# Antibody substitutions at the surface of a ribonuclease P protein

Target, the ribonuclease P protein component from Planctomycetota: MDTIRYTFTKAERLLRKKEFDKVFDEGTVFKNKFLVLYVAPGAQKCSRMGLVVSKKIGNAVRRNRVKRLLREVFRLNKNRLTVPVDIVIIPRNTFTSSLKLFDISAGFQQAIHQINKNFANEIHHN

Starting antibody Fv: VH: QVQLQQSGPRLVRPSQTLSLTCAISGDTDAALGGPGSWIRQSPSRGLEWLGRTSLLLPGSNEYAVSVKSRITVNPDTSRNQFTLQLNSVTPEDTALYYCARRGDIPRQDGFAYWGQGTLVTVSS VL: QSALTQPASVSGSPGQSITISCTGTSSDVGNLKYLTWYQQHPDKAPKVLLYYVSNRPSGVSSRFSGSKSGNTASLTISGLQAEDQADYHCSSKVSIGRYVFGGGTKLTVL

The site centres on a target helix bearing hydrophobic Phe20 and Phe24 beside acidic Asp21, Asp25 and Glu26. It extends across neighbouring strands to Arg92 and Glu122. Antibody residues carry H: or L: for the heavy or light chain, target residues have no prefix, and numbering is sequential along each chain.

All structures and binding outcomes here come from computation, not measurement. Each round modifies the incumbent, the best design so far, and its substitutions are kept only if the variant scores above it.

## The heavy-chain loops CDR-H3 and CDR-H1

Q: H:Arg102 hydrogen-bonds to the backbone of Phe24, Asp25 and Gly27. What happens in round 1, with lysine in its place?

A: The substitution is predicted to be neutral. Lysine bonds to the Asp25 backbone and forms a salt bridge with its side chain, which may offset the lost hydrogen bonds.

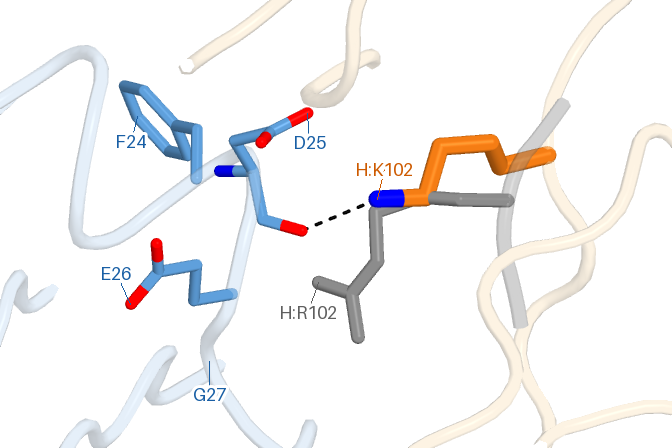
Lysine (orange) in place of H:Arg102 (gray), with target residues Phe24 to Gly27 in blue. Throughout, dashed lines are the polar contacts of just the one model drawn; a bond that most other predictions lack is treated as absent in the text.

Q: Round 2 puts histidine in place of H:Asp104, which rests against Val29. How does it compare?

A: It scores level with the incumbent. Histidine keeps that contact and makes a backbone-to-backbone hydrogen bond with Val29, an interaction that needs no particular side chain.

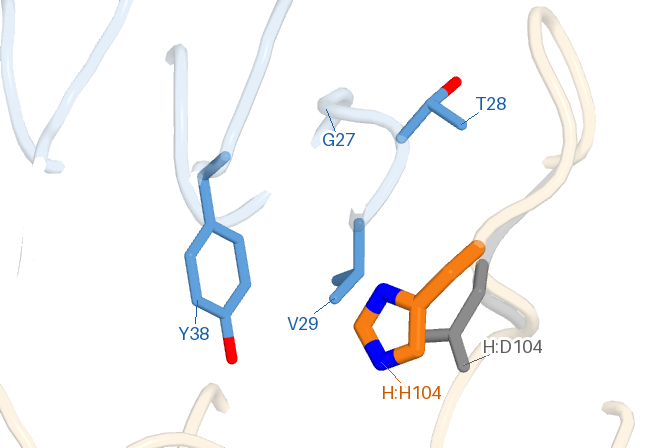
Histidine in place of H:Asp104, with Thr28, Val29 and Tyr38.

Q: H:Ala30 only grazes Lys31 and Tyr38. What does serine in its place do in round 3?

A: Computed binding holds steady. Serine finds no lasting contact, and alanine probably had little to lose.

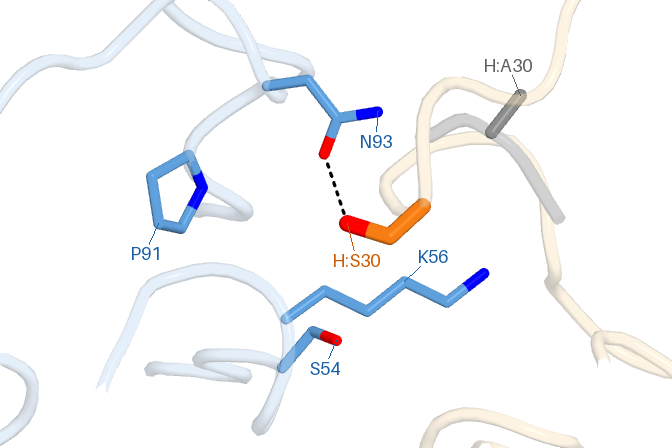
Serine in place of H:Ala30, with the old binder overlaid on the new pose, near Lys56, Pro91 and Asn93.

Q: H:Asp29 lies against Arg92 and forms a salt bridge with it. How does phenylalanine in its place fare in round 4?

A: Predicted binding is about the same. The ring lies against Lys56, Pro91, Arg92 and Asn93, so broader packing appears to compensate for the missing charge pair.

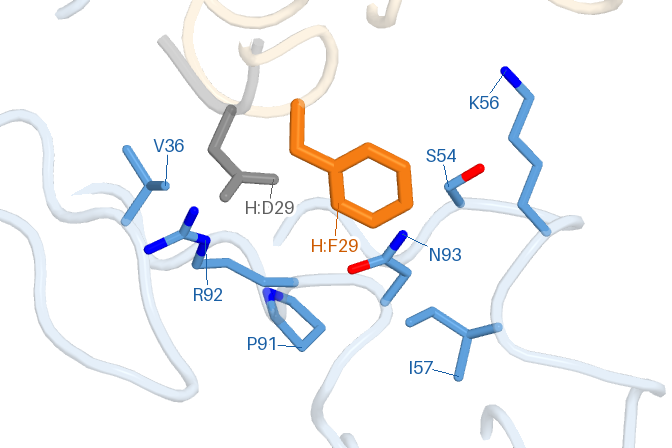
Phenylalanine in place of H:Asp29, with Lys56, Pro91, Arg92 and Asn93.

Q: Round 5 tries valine in place of H:Ala30, at the fringe of Lys31 and Tyr38. What follows?

A: The substitution is predicted to be neutral. Valine hydrogen-bonds to Tyr38 through its backbone, and its extra bulk seems to add little.

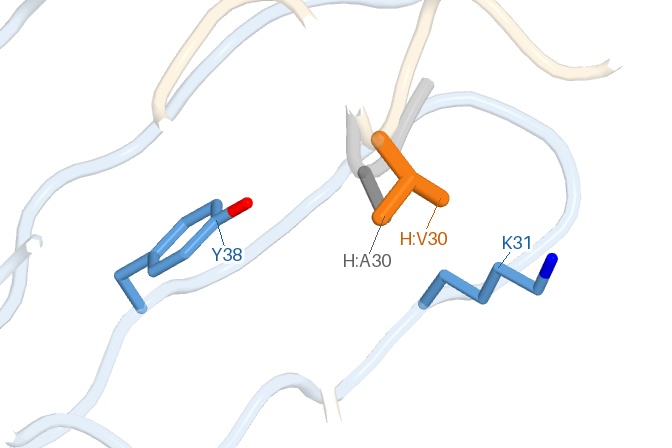
Valine in place of H:Ala30, with Lys31 and Tyr38.

Q: In CDR-H3, H:Pro106 sits against Thr28. What is the effect of arginine in its place in round 6?

A: Computed binding goes up, and this variant becomes the incumbent. Arginine contacts Gly27, Pro41 and Phe119 and forms a salt bridge with Glu122, while its backbone bonds to Thr28. Elsewhere, the H:Gly59 backbone gains a bond to Lys17. The long, positive side chain probably helps by reaching both nonpolar surface and a charge that proline cannot engage.

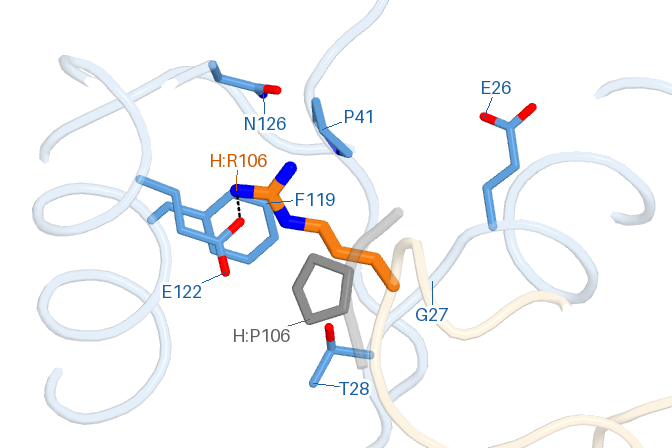
Arginine in place of H:Pro106, with Thr28, Pro41, Phe119 and Glu122.

Q: Next door, H:Ile105 brushes Gly27 and Thr28. Round 7 puts glycine in its place. How does that score?

A: It scores above the incumbent and is carried forward with H:Arg106. Glycine itself hardly meets Thr28, but H:Arg106 trades its Pro41 contact for a bond to the Asn118 backbone. H:Arg52 also pairs with Asp21, while H:Arg102 loses its bond to Phe24. Glycine's own contacts do not explain the gain, though its flexibility may let the loop settle more comfortably.

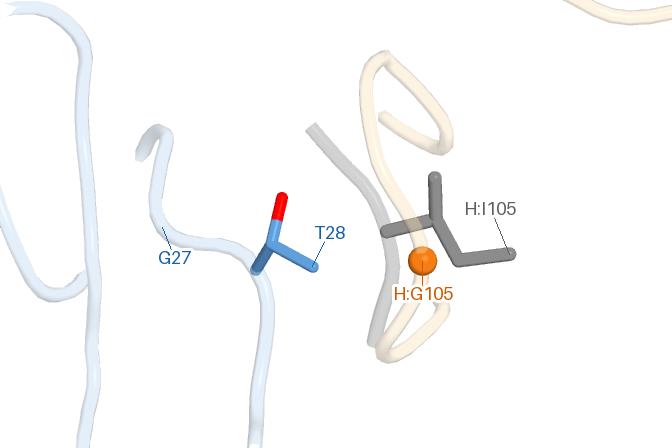
Glycine in place of H:Ile105, with Gly27 and Thr28.

## Around the target helix

Q: H:Leu56 in CDR-H2 nestles against Phe24, Val52 and Ile90. What comes of tryptophan in its place in round 8?

A: Predicted binding is essentially unchanged. Tryptophan touches the same residues, suggesting that this patch accepts a larger hydrophobic group without rewarding it. Elsewhere, hydrogen bonds appear at Asn93 and disappear at Lys17 and Asp21.

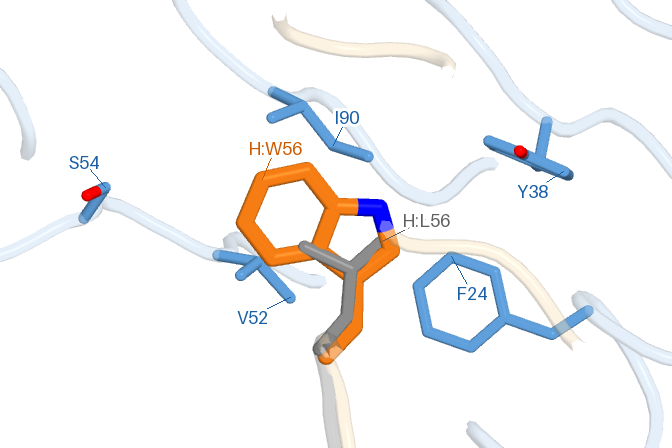
Tryptophan in place of H:Leu56, with Phe24, Val52 and Ile90.

Q: Round 9 combines tyrosine in place of H:Gly59 with histidine in place of L:Gly97. The glycine backbones bond to Lys17 and Asp25, respectively. What does the pair do?

A: Together they are predicted to be deleterious. Tyrosine keeps the Lys17 bond, while histidine lies against Asp21 and Asp25 and bonds to the latter. H:Arg52 switches from Asp21 to Asp25, and H:Leu57 loses contact with Phe20 and Asp21. Added bulk may disturb the fit along the helix, but neither substitution can be blamed individually.

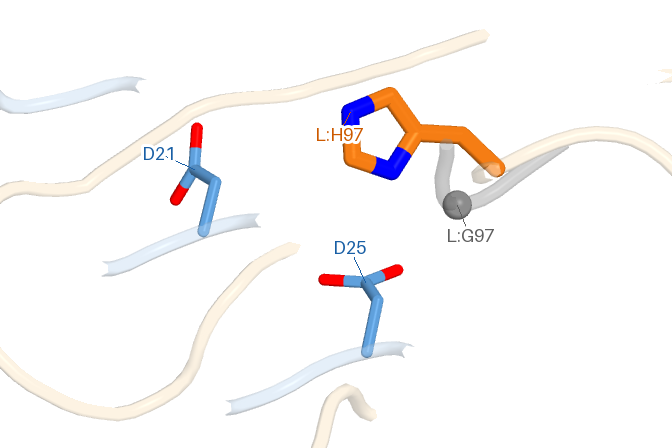
Histidine in place of L:Gly97, with Asp21 and Asp25.

Q: H:Pro35 in CDR-H1 leans on Phe24. How does glutamate in its place compare in round 10?

A: Computed binding goes down. Glutamate makes no stable contact, and the H:Asp27 salt bridge to Lys31 is lost along with bonds to the Gly27 and Val29 backbones, despite some new contacts elsewhere. A carboxylate is probably a poor partner for an aromatic ring on an acidic helix, and proline's rigidity may also matter.

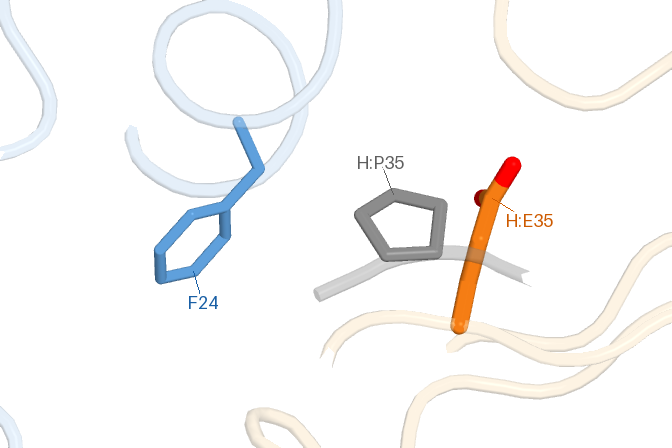
Glutamate in place of H:Pro35, with Phe24.

Q: Round 11 puts isoleucine in place of H:Leu57, which touches Phe20, Asp21 and Phe24. What is the outcome?

A: The two designs score about the same. Isoleucine contacts Lys17 and still covers both phenylalanines, apparently preserving the useful hydrophobic packing.

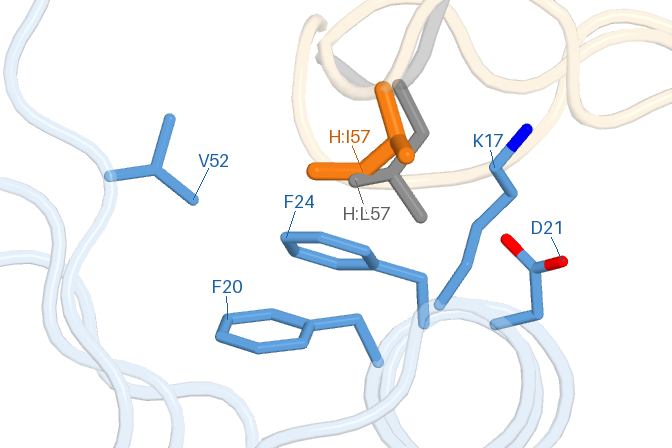
Isoleucine in place of H:Leu57, with Lys17, Phe20, Asp21 and Phe24.

## CDR-H1 and the basic edge

Q: H:Asp27 forms a salt bridge with Lys31. What happens with tyrosine in its place in round 12?

A: Computed binding barely moves. Tyrosine hydrogen-bonds to Lys31 and H:Asp29 gains a bond to the Asn93 backbone, which may make up for the salt bridge.

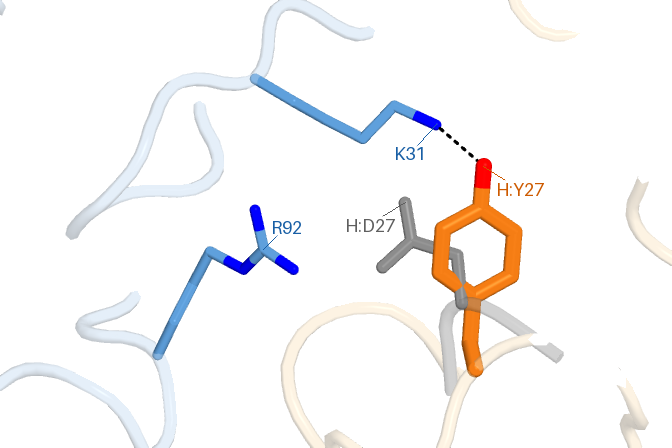
Tyrosine in place of H:Asp27, with Lys31 and Arg92.

Q: Round 13 tries histidine in place of H:Asp29, the salt-bridge partner of Arg92. How does it fare?

A: Predicted binding is weaker. Histidine only skims Val36, Arg92 and Asn93. It seems to give up the charge pair without supplying the packing that phenylalanine offers in round 4.

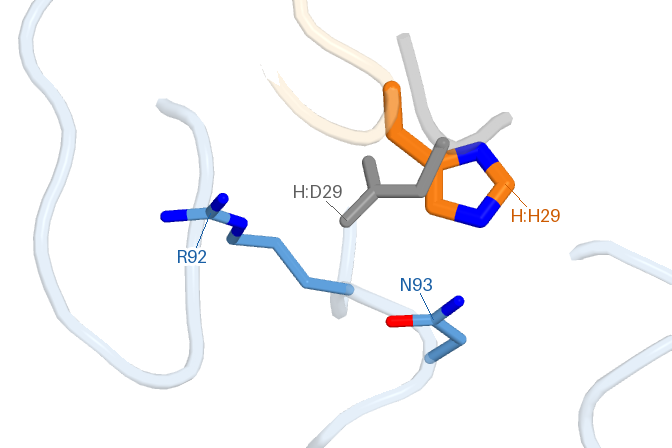
Histidine in place of H:Asp29, with Arg92 and Asn93.

## The end of the helix

Q: In the incumbent, H:Arg102 lies against Asp25 and bonds to the backbone of Asp25 and Gly27. What does asparagine in its place do in round 14?

A: The variant scores far below the incumbent. Asparagine holds no steady contact, the antibody shifts on the target, and interactions with Lys31, Phe24 and Asp21 are lost. Unlike arginine or lysine, a short, neutral side chain probably cannot reach and complement the backbone carbonyls at this acidic helix end.

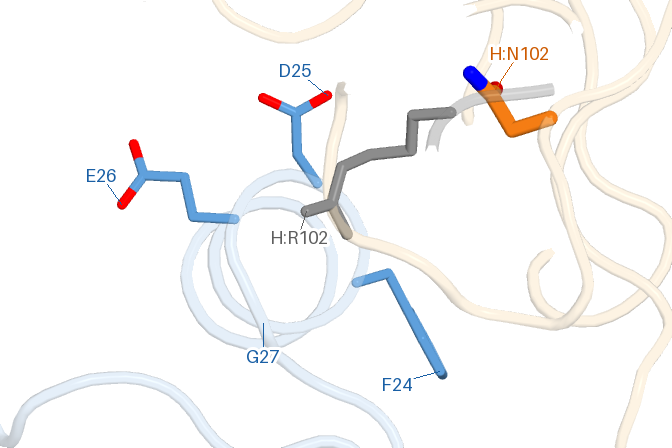
Asparagine in place of H:Arg102, with Phe24 to Gly27.

Q: Round 15 puts valine in place of H:Ser54, which has no regular target contact, and lysine in place of H:Arg102, which engages Asp25 and Gly27. What is their joint effect?

A: Predicted binding is stronger, and both enter the incumbent. Valine meets Phe24, while lysine keeps the Asp25 packing and the Gly27 bond. H:Arg52 gains a salt bridge to Asp25, although H:Ser60 lets go of Asp21 and L:Lys93 of Glu26. Lysine alone is neutral in round 1, which points toward valine's hydrophobic contact, but that comparison uses a different background and valine is not tested alone.

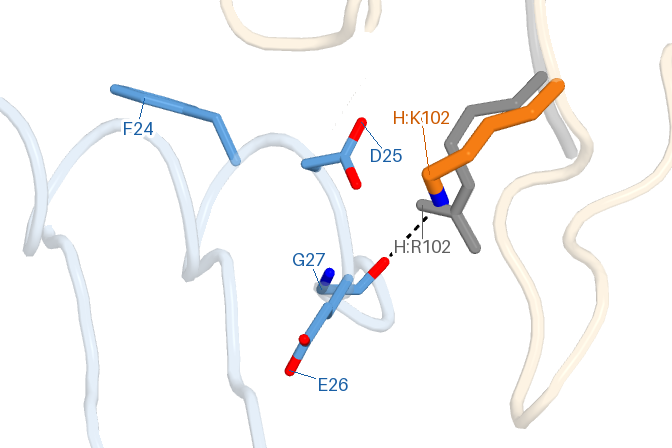
Lysine in place of H:Arg102, with Phe24 to Gly27.

## The target's flanking loops

Q: H:Asp29 still pairs with Arg92. How does the longer glutamate in its place score in round 16?

A: It scores on a par with the incumbent. Glutamate keeps the salt bridge and adds hydrogen bonds to Asn93, which may merely replace bonds to water.

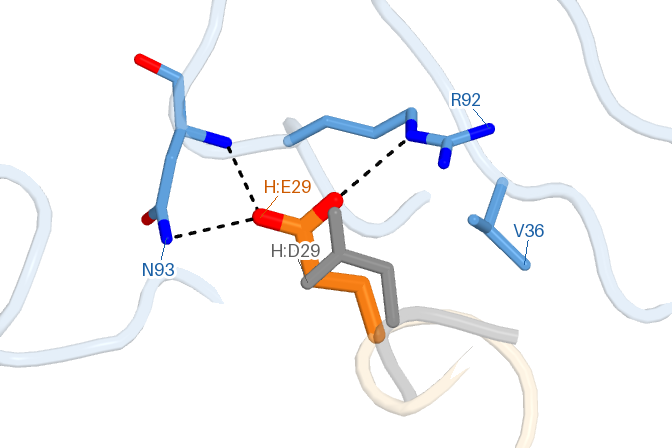
Glutamate in place of H:Asp29, with Val36, Arg92 and Asn93.

Q: Round 17 puts tyrosine in place of H:Arg107, which forms a salt bridge with Glu122. What results?

A: The substitution is predicted to be neutral. Tyrosine instead rests on Ile123 and bonds to its backbone, plausibly an even exchange.

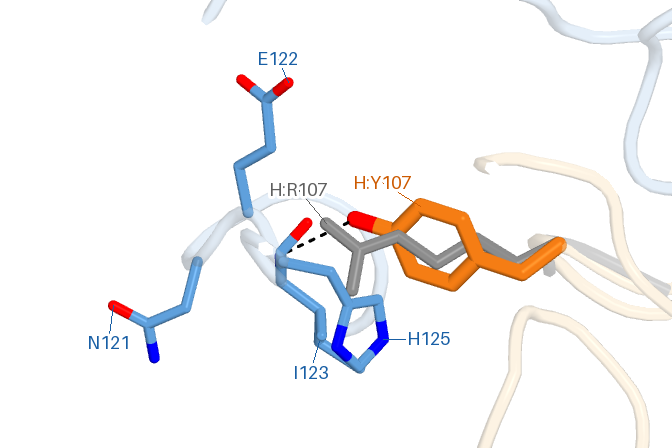
Tyrosine in place of H:Arg107, with Glu122 and Ile123.

## The whole interface

The best design is the round 15 variant, which carries H:Val54, H:Lys102, H:Gly105 and H:Arg106. It scores far above the start, and its interface is predicted with confidence.

Its sequence: VH: QVQLQQSGPRLVRPSQTLSLTCAISGDTDAALGGPGSWIRQSPSRGLEWLGRTVLLLPGSNEYAVSVKSRITVNPDTSRNQFTLQLNSVTPEDTALYYCARKGDGRRQDGFAYWGQGTLVTVSS VL: QSALTQPASVSGSPGQSITISCTGTSSDVGNLKYLTWYQQHPDKAPKVLLYYVSNRPSGVSSRFSGSKSGNTASLTISGLQAEDQADYHCSSKVSIGRYVFGGGTKLTVL

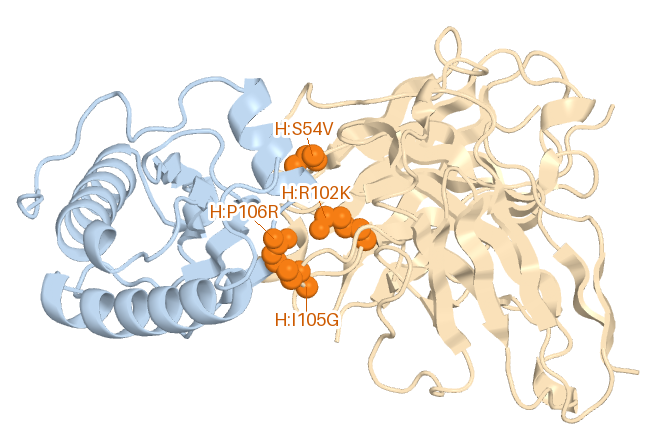
The final complex, with the target pale blue, the binder pale orange and side chains that differ from the start as orange spheres.

The predictions favor a long, positive side chain at H:102 to meet the helix end at Asp25 and Gly27. They also favor arginine at H:106, reaching Phe119 and Glu122, with glycine before it. H:Arg52 and L:Lys93 supply further salt bridges to the acidic helix in the model, though neither is varied.

Hydrophobic residues at H:54, H:56 and H:57 cover the patch formed by Phe20, Phe24, Val52 and Ile90, with no predicted reward for extra bulk at H:56. Near Arg92, H:29 can be an acid or a well-packed phenylalanine. H:27, H:30, H:104 and H:107 tolerate the substitutions tried.

Above all, the predictions argue against a short, neutral residue such as asparagine at H:102. They also disfavor glutamate at H:35, histidine at H:29, and tyrosine at H:59 combined with histidine at L:97.